The target is a cyclophilin-like domain-containing protein, and the sequence shown may be just one domain of it.

Target: MQRPALIPAAIPPAIRRLCTGAALVLLSGAAGAQAMPLKIRILVGEHTLHATLEDSAAARDFASLLPLSLVLEDYAATEKIAMLPRRLDVSAAPRASTPQPGDVSYYAPWGNLALFHKPFERSPGLVRLGRIEGGVAWLRQPGKLAVRLEAVPAAVP

The binder is a nanobody (VHH), whose loops CDR1, CDR2 and CDR3 extend from a conserved framework.

Starting design: QVQLQESGGGLVQAGGSLRLSCAASGRTSSIKIMGWFRQAPGKEREFVTAIFVSGGSTNYADSVKGRFTISRDNAKNTAYLQMNSLKPEDTAVYYCAGPTPPTYLTEDRFQYWGQGTQVTVSS

The site spans strands and loops of the target, mixing aromatic and aliphatic residues (Tyr75, Ile81, Met83, Tyr107, Trp110, Phe120) with charged ones (Glu73, Glu79, Arg87). Numbering is sequential along each chain and follows no antibody scheme. All structures and binding outcomes here are predicted, not measured.

## Candidate 1

Q: Binder Phe52, in CDR2, rests against target Ile81, Ala82 and Met83. What does Phe52Tyr do?

A: It is predicted to bind worse, and no reliable pose emerges. Tyrosine adds only a hydroxyl, so there may be little room to extend the ring, or no partner for a buried polar tip. The starting design remains the running best.

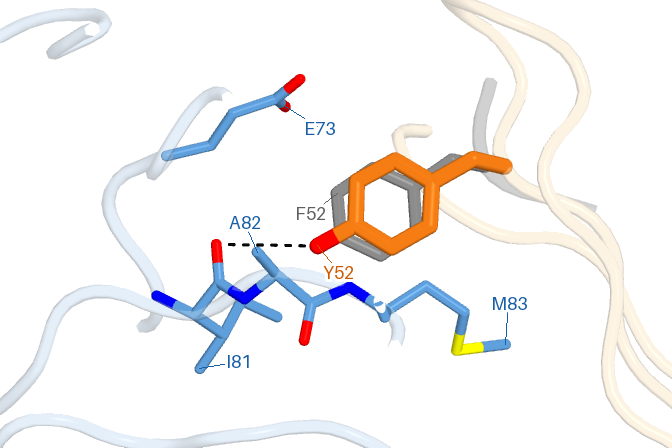
Phe52Tyr near target Glu73, Ile81, Ala82 and Met83, with the old side chain gray, the new one orange and target residues blue. In every panel, a dashed line is a polar contact in that particular model; the text goes by what most predictions agree on, which may be fewer bonds.

## Candidate 2

Q: Binder Ile33, in CDR1, lies against target Trp110. How does Ile33Pro fare?

A: The modelled interface deteriorates sharply, and the mutation is dropped. The binder cannot be placed with confidence. Proline restricts the backbone and lacks an amide hydrogen, which may distort the loop facing the tryptophan.

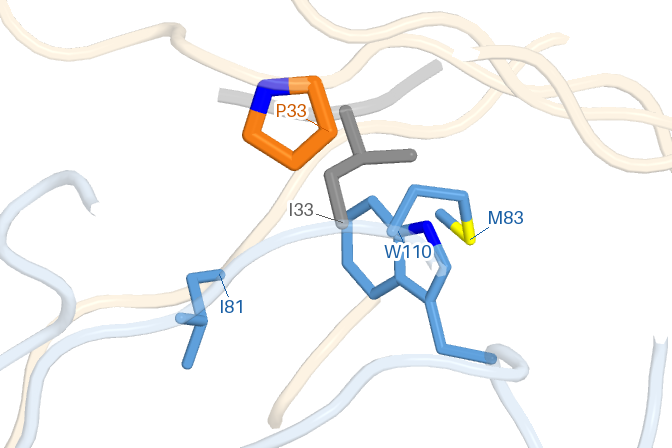
Ile33Pro beside target Ile81, Met83 and Trp110.

## Candidate 3

Q: In CDR1, Met34 grazes target Trp110. In CDR3, Pro101 brushes target Tyr75, and Thr103 target Glu79 and Phe120. What follows from Met34Trp+Pro101Arg+Thr103Asn?

A: The combination is predicted to diminish binding and is set aside. With no dependable pose, contacts cannot explain the loss or assign it to one mutation.

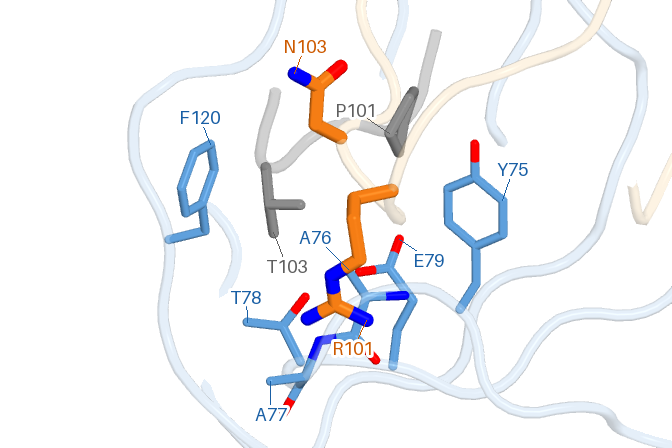
Thr103Asn and Pro101Arg, overlaid on the earlier pose, near target Tyr75, Glu79 and Phe120.

## Candidate 4

Q: Binder Ile33 contacts target Trp110. In CDR3, Thr100 just reaches target Tyr75, while binder Phe110 has no lasting contact. What about Ile33Tyr+Thr100Asn+Phe110Glu?

A: This candidate is predicted to bind better and becomes the running best. Tyr33 packs against target Ile81 and Trp110 and hydrogen-bonds to Asn112, while binder Asn100 makes a backbone hydrogen bond with target Tyr75. Tyrosine plausibly suits a hydrophobic patch with a polar edge, but the mutations share the credit.

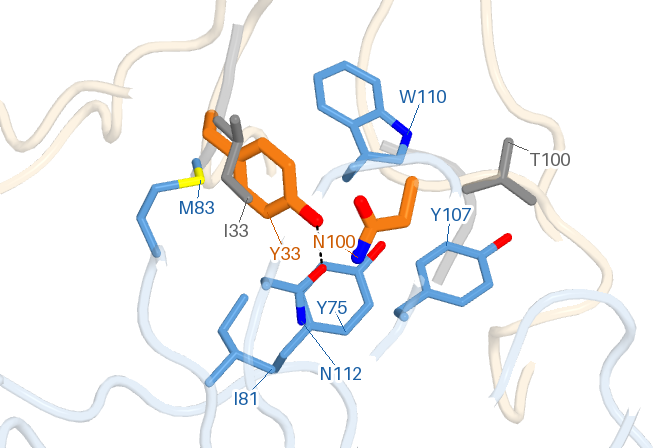
Ile33Tyr and Thr100Asn among target Tyr75, Ile81, Trp110 and Asn112.

## Candidate 5

Q: Pro99, in CDR3, now touches target Tyr75 and Trp110 only lightly. What is the effect of Pro99Leu?

A: The modelled interface deteriorates, so proline stays. Leucine packs against those rings, but the pose moves and binder Ser54 loses its hydrogen bond to target Lys144. Closer local packing seems to come at the expense of fit elsewhere.

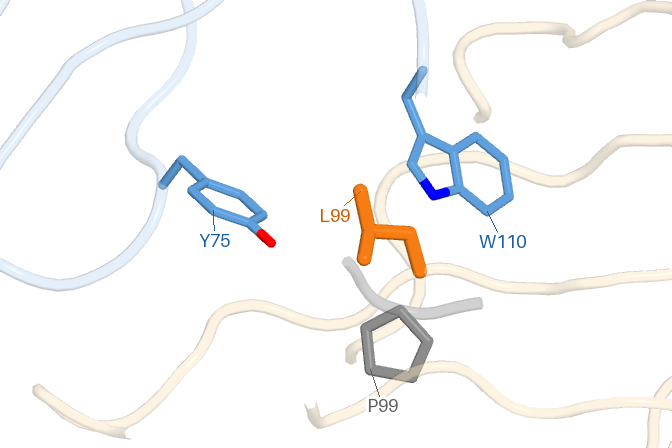
Pro99Leu with target Tyr75 and Trp110.

## Candidate 6

Q: Arg109, in CDR3, has no consistent contact with the target. Does Arg109Tyr matter?

A: It is predicted to bind worse and is discarded. The binder repositions, yet tyrosine finds no steady partner either, so the contacts leave the result unexplained.

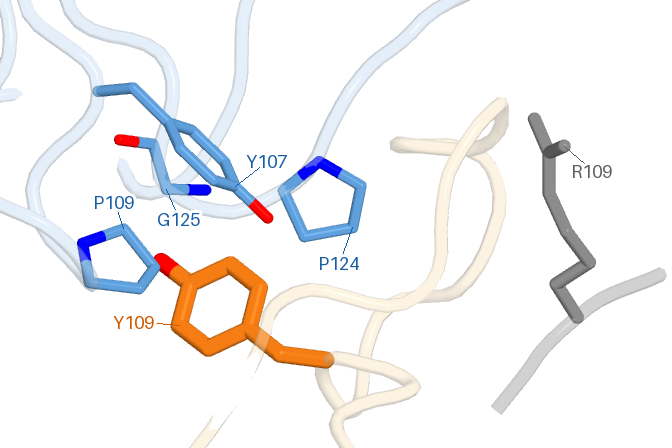
Arg109Tyr near target Tyr107 and Pro109, with the old binder overlaid on the new pose.

## Candidate 7

Q: Lys32, in CDR1, hydrogen-bonds to the backbone of target Asp74 and leans on Tyr75. How does Lys32Leu compare?

A: Predicted binding is about the same, and the running best keeps lysine. In an altered pose, leucine lies against target Tyr75 and Ile81. The added hydrophobic contact may offset the lost hydrogen bond.

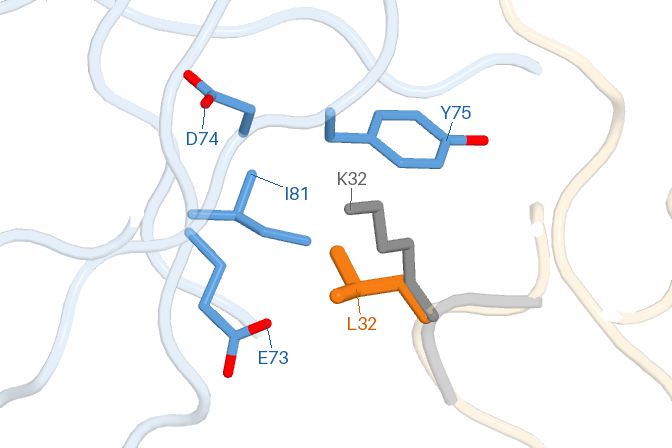
Lys32Leu beside target Glu73, Asp74, Tyr75 and Ile81.

## Candidate 8

Q: Binder Lys32 engages target Asp74 and Tyr75, binder Pro99 skims target Tyr75 and Trp110, and binder Arg109 lacks a steady partner. What does Lys32Leu+Pro99Leu+Arg109Tyr give?

A: It is predicted to bind far worse and is rejected. No trustworthy pose remains. Pro99Leu and Arg109Tyr are each unfavorable alone, so their costs probably accumulate.

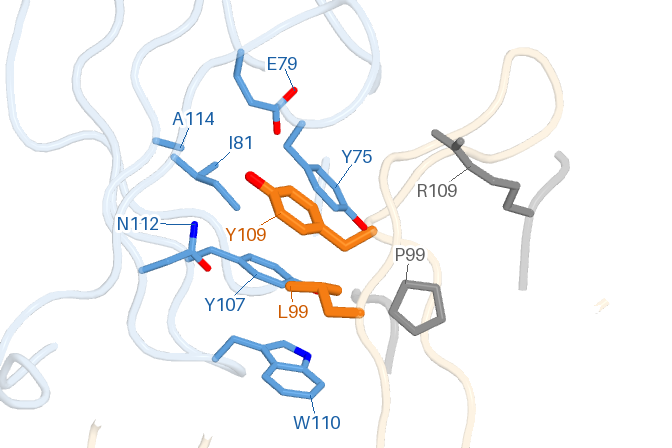
Arg109Tyr and Pro99Leu, overlaid on the earlier pose, near target Tyr75, Glu79, Tyr107 and Trp110.

## Candidate 9

Q: Thr103, in CDR3, makes glancing contact with target Tyr107. What happens with Thr103Tyr?

A: Predicted binding is essentially unchanged, so threonine stays. The pose adjusts, and the new ring meets target Glu79, Phe120, Ser123 and Leu126. The extra packing brings no evident gain, perhaps because shielding a glutamate from water has its own cost.

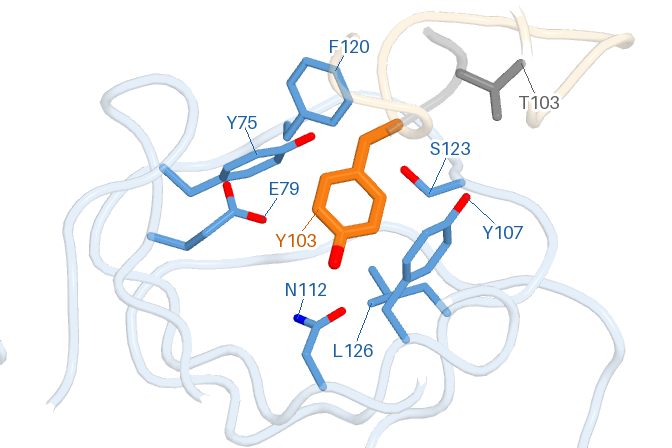
Thr103Tyr among target Glu79, Tyr107, Phe120, Ser123 and Leu126.

## Candidate 10

Q: Gly35, in CDR1, grazes target Trp110. In CDR3, Tyr104 hydrogen-bonds to target Glu79 and packs against it, Tyr107 and Phe116, while binder Thr106 brushes target Phe120. How does Gly35Leu+Tyr104Trp+Thr106Ser fare?

A: The modelled interface deteriorates greatly, and none of these is kept. The binder's placement becomes uncertain. Leucine may crowd the space glycine leaves, and tryptophan lacks tyrosine's hydroxyl, but neither effect is isolated.

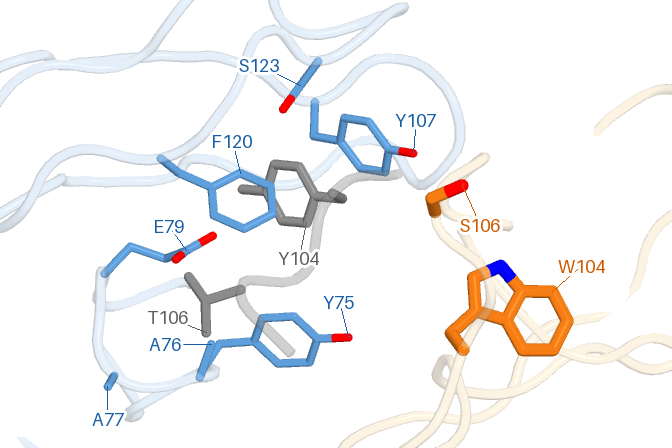
Tyr104Trp and Thr106Ser, overlaid on the earlier pose, near target Glu79, Tyr107 and Phe120.

## Candidate 11

Q: Asn59, in CDR2, sits against target Met83. What does Asn59Thr do?

A: It is predicted to diminish binding, so asparagine remains. Threonine keeps the methionine contact and adds a hydrogen bond to the backbone of target Leu84. These contacts do not account for the decline.

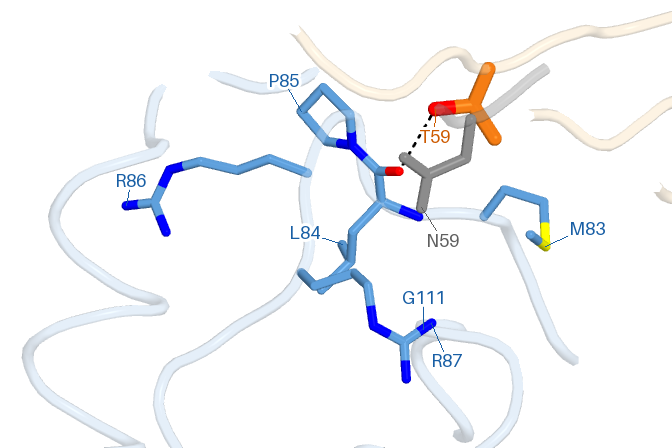
Asn59Thr beside target Met83, Leu84 and Gly111.

## Candidate 12

Q: Gly98, in CDR3, only just reaches target Trp110. What follows from Gly98Tyr?

A: The modelled interface improves, making this the running best. Tyr98 itself still only grazes the tryptophan, but the binder resettles. Its Pro102 now meets target Ala76 and Phe120, and its Arg109 meets target Tyr107. The benefit looks indirect: replacing flexible glycine may favor a loop shape that brings other residues to the surface.

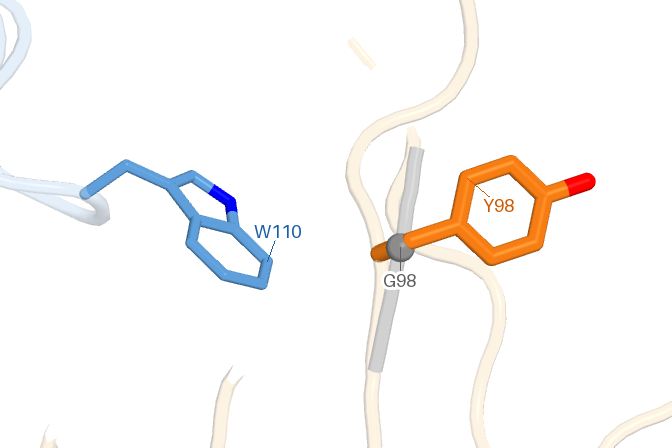
Gly98Tyr with target Trp110.

## Candidate 13

Q: Target Trp110 touches binder Met34 lightly and binder Pro99 more closely. Binder Arg109 now forms a salt bridge with target Glu79 and lies against Tyr107. What about Met34Trp+Pro99Leu+Arg109Tyr?

A: This set is predicted to bind far worse and is dropped. It yields no credible pose. Removing the salt bridge is a likely contributor, although the bulkier residues at 34 and 99 may also interfere.

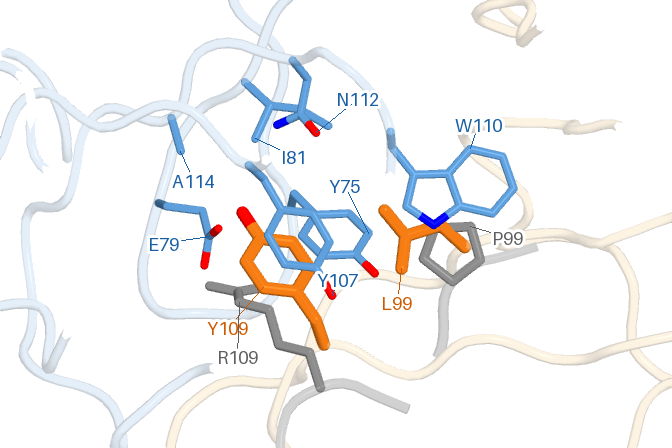
Arg109Tyr and Pro99Leu, superimposed on the earlier pose, with target Tyr75, Glu79, Tyr107 and Trp110.

## Candidate 14

Q: Binder Lys32 contacts target Asp74 and Tyr75, binder Pro101 skims that tyrosine, and binder Arg109 engages target Glu79 and Tyr107. How does Lys32Leu+Pro101Arg+Arg109Tyr compare?

A: The modelled interface deteriorates, and the running best stands. In a changed pose, Leu32 and Arg101 rest on target Tyr75, but binder Tyr109 has no stable contact and binder Gln111 loses its hydrogen bond to target Tyr107. The lost polar interactions probably outweigh the new packing.

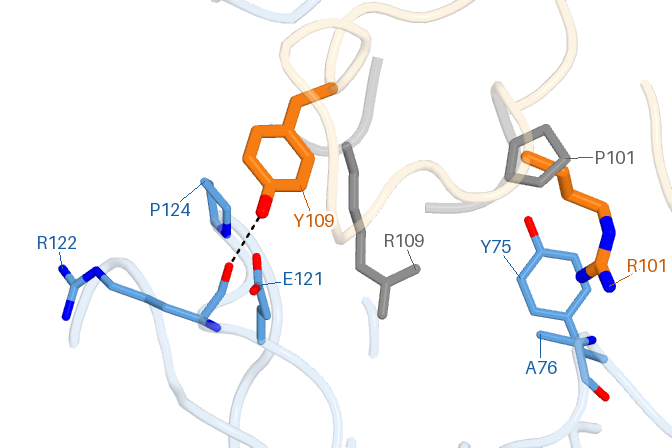
Arg109Tyr and Pro101Arg near target Tyr75, Ala76, Glu121 and Arg122, with the old binder overlaid on the new pose.

## Candidate 15

Q: Binder Tyr33 packs against target Ile81, Trp110 and Asn112, hydrogen-bonding to the last. Binder Phe52 meets target Glu73, Ile81 and Met83. Binder Asn59 touches target Met83 and hydrogen-bonds to the Gly111 backbone. What does Tyr33Ile+Phe52Ala+Asn59Asp give?

A: It is predicted to diminish binding severely and is rejected. No pose is well supported. Removing both rings while placing a charge beside methionine may undermine the hydrophobic contact, though no single mutation can be blamed.

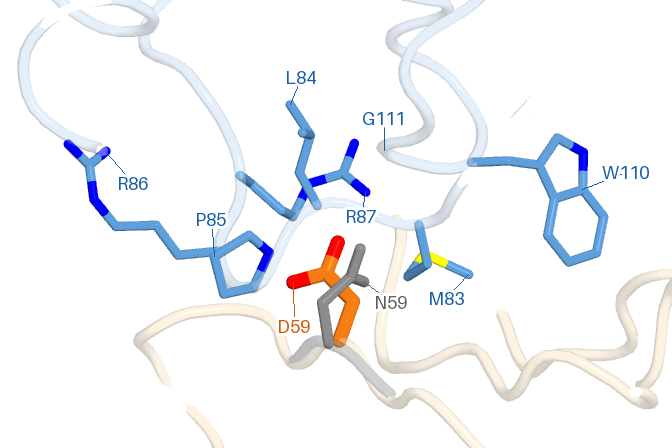
Asn59Asp, overlaid on the earlier pose, near target Met83, Arg86, Arg87 and Gly111.

## Candidate 16

Q: Binder Phe52 still lies against target Glu73, Ile81 and Met83. What is the effect of Phe52Ser?

A: It is predicted to boost binding and joins the running best. Serine only brushes target Met83. As the pose moves, binder Tyr33 trades its hydrogen bond with target Asn112 for one with the Met83 backbone, and binder Lys32 loses its bond to target Asp74. A smaller residue may let Tyr33 settle more favorably, and crowding at 52 would also fit the Phe52Tyr result. Alanine is small too, but candidate 15 lacks Tyr33.

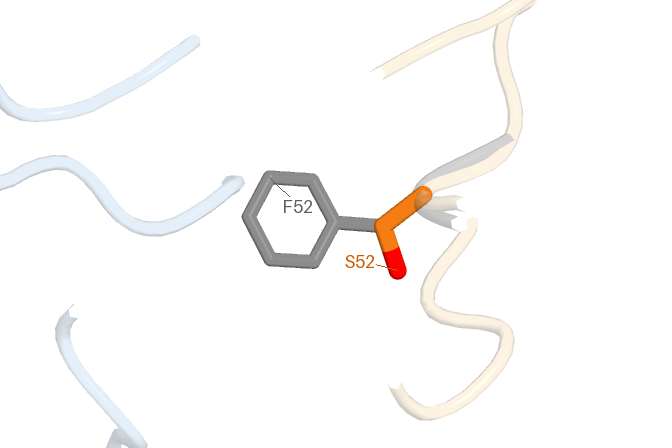
Phe52Ser, with the old binder overlaid on the new pose and no target residue near enough to draw.

## Candidate 17

Q: Binder Pro101 now packs against target Tyr75. What does Pro101Arg do alone?

A: It is predicted to bind worse, so proline is retained. Arginine contacts target Tyr75 and Tyr107, with a backbone hydrogen bond to Tyr75 and a salt bridge to Glu79. However, the binder shifts: its Pro102 leaves target Tyr75 and Ala76, and its Arg109 leaves target Phe120. Proline's rigidity probably helps hold those residues in place.

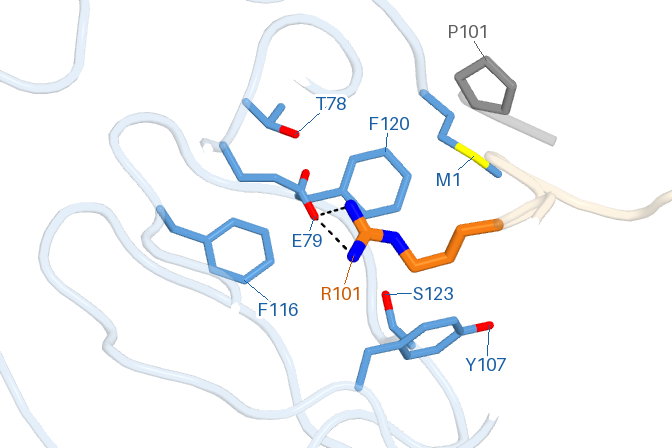
Pro101Arg near target Glu79, Tyr107 and Phe120, with the old binder overlaid on the new pose.

## Candidate 18

Q: Binder Arg109 forms a salt bridge with target Glu79, lies against Tyr107 and Phe120, and hydrogen-bonds to Ser123. How does Arg109Tyr fare here?

A: The modelled interface deteriorates sharply, and arginine stays. Tyrosine keeps only the contact with target Tyr107. In the shifted pose, binder Asn59 gains a hydrogen bond to the backbone of target Leu84, but binder Pro102 leaves target Ala76. A neutral ring apparently cannot replace arginine's charge and reach, although candidate 6 suggests that direct contacts are not the whole explanation.

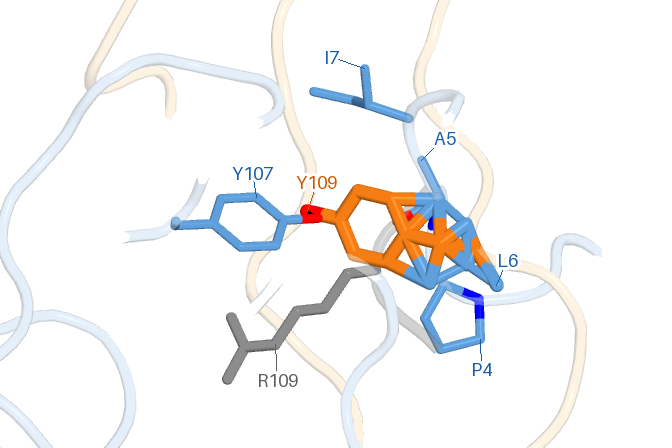
Arg109Tyr near target Pro4, Ile7 and Tyr107, with the old binder overlaid on the new pose.

## What the predictions favor

The overall best is candidate 16, carrying Ile33Tyr+Phe52Ser+Gly98Tyr+Thr100Asn+Phe110Glu. It is predicted to bind far better than the starting design, with moderate confidence in the modelled interface.

Final design: QVQLQESGGGLVQAGGSLRLSCAASGRTSSIKYMGWFRQAPGKEREFVTAISVSGGSTNYADSVKGRFTISRDNAKNTAYLQMNSLKPEDTAVYYCAYPNPPTYLTEDREQYWGQGTQVTVSS

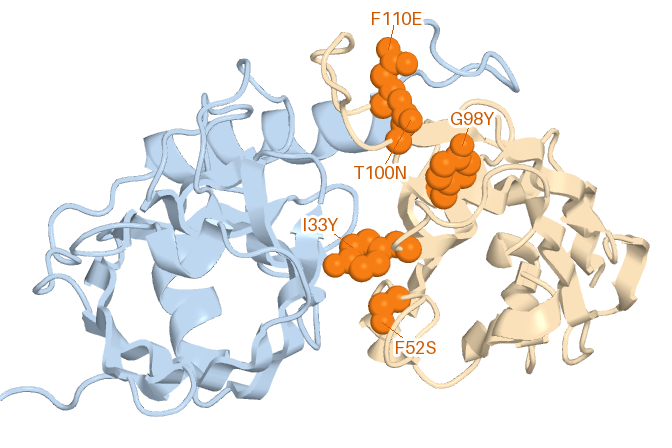
The whole final complex, with the target pale blue, the binder pale orange and side chains that differ from the start as orange spheres.

The predictions favor a largely nonpolar cradle for target Trp110, supplied by binder Tyr33, Phe37, Ala50, Ala97 and Pro99, with Gln111 adding a hydrogen bond. Position 33 appears suited to an aromatic ring with a polar tip, which also reaches target Ile81 and Met83. Binder Ser57 and Asn59 help cover that methionine, and in this setting a small serine at 52 is preferred to phenylalanine.

Around target Tyr75, the models favor the binder's prolines at 101 and 102, beside a backbone hydrogen bond from Asn100. Tyrosine at 98 seems to help through loop shape. Positive side chains meet the target's acids: binder Arg109 pairs with Glu79, and binder Lys32, replaceable in an earlier pose, pairs with Glu73.

The predictions argue against proline at binder position 33, tyrosine at 52 or 109, threonine at 59, leucine at 99 and arginine at 101. More broadly, they disfavor gaining a local contact at the price of displacing the rest of the interface.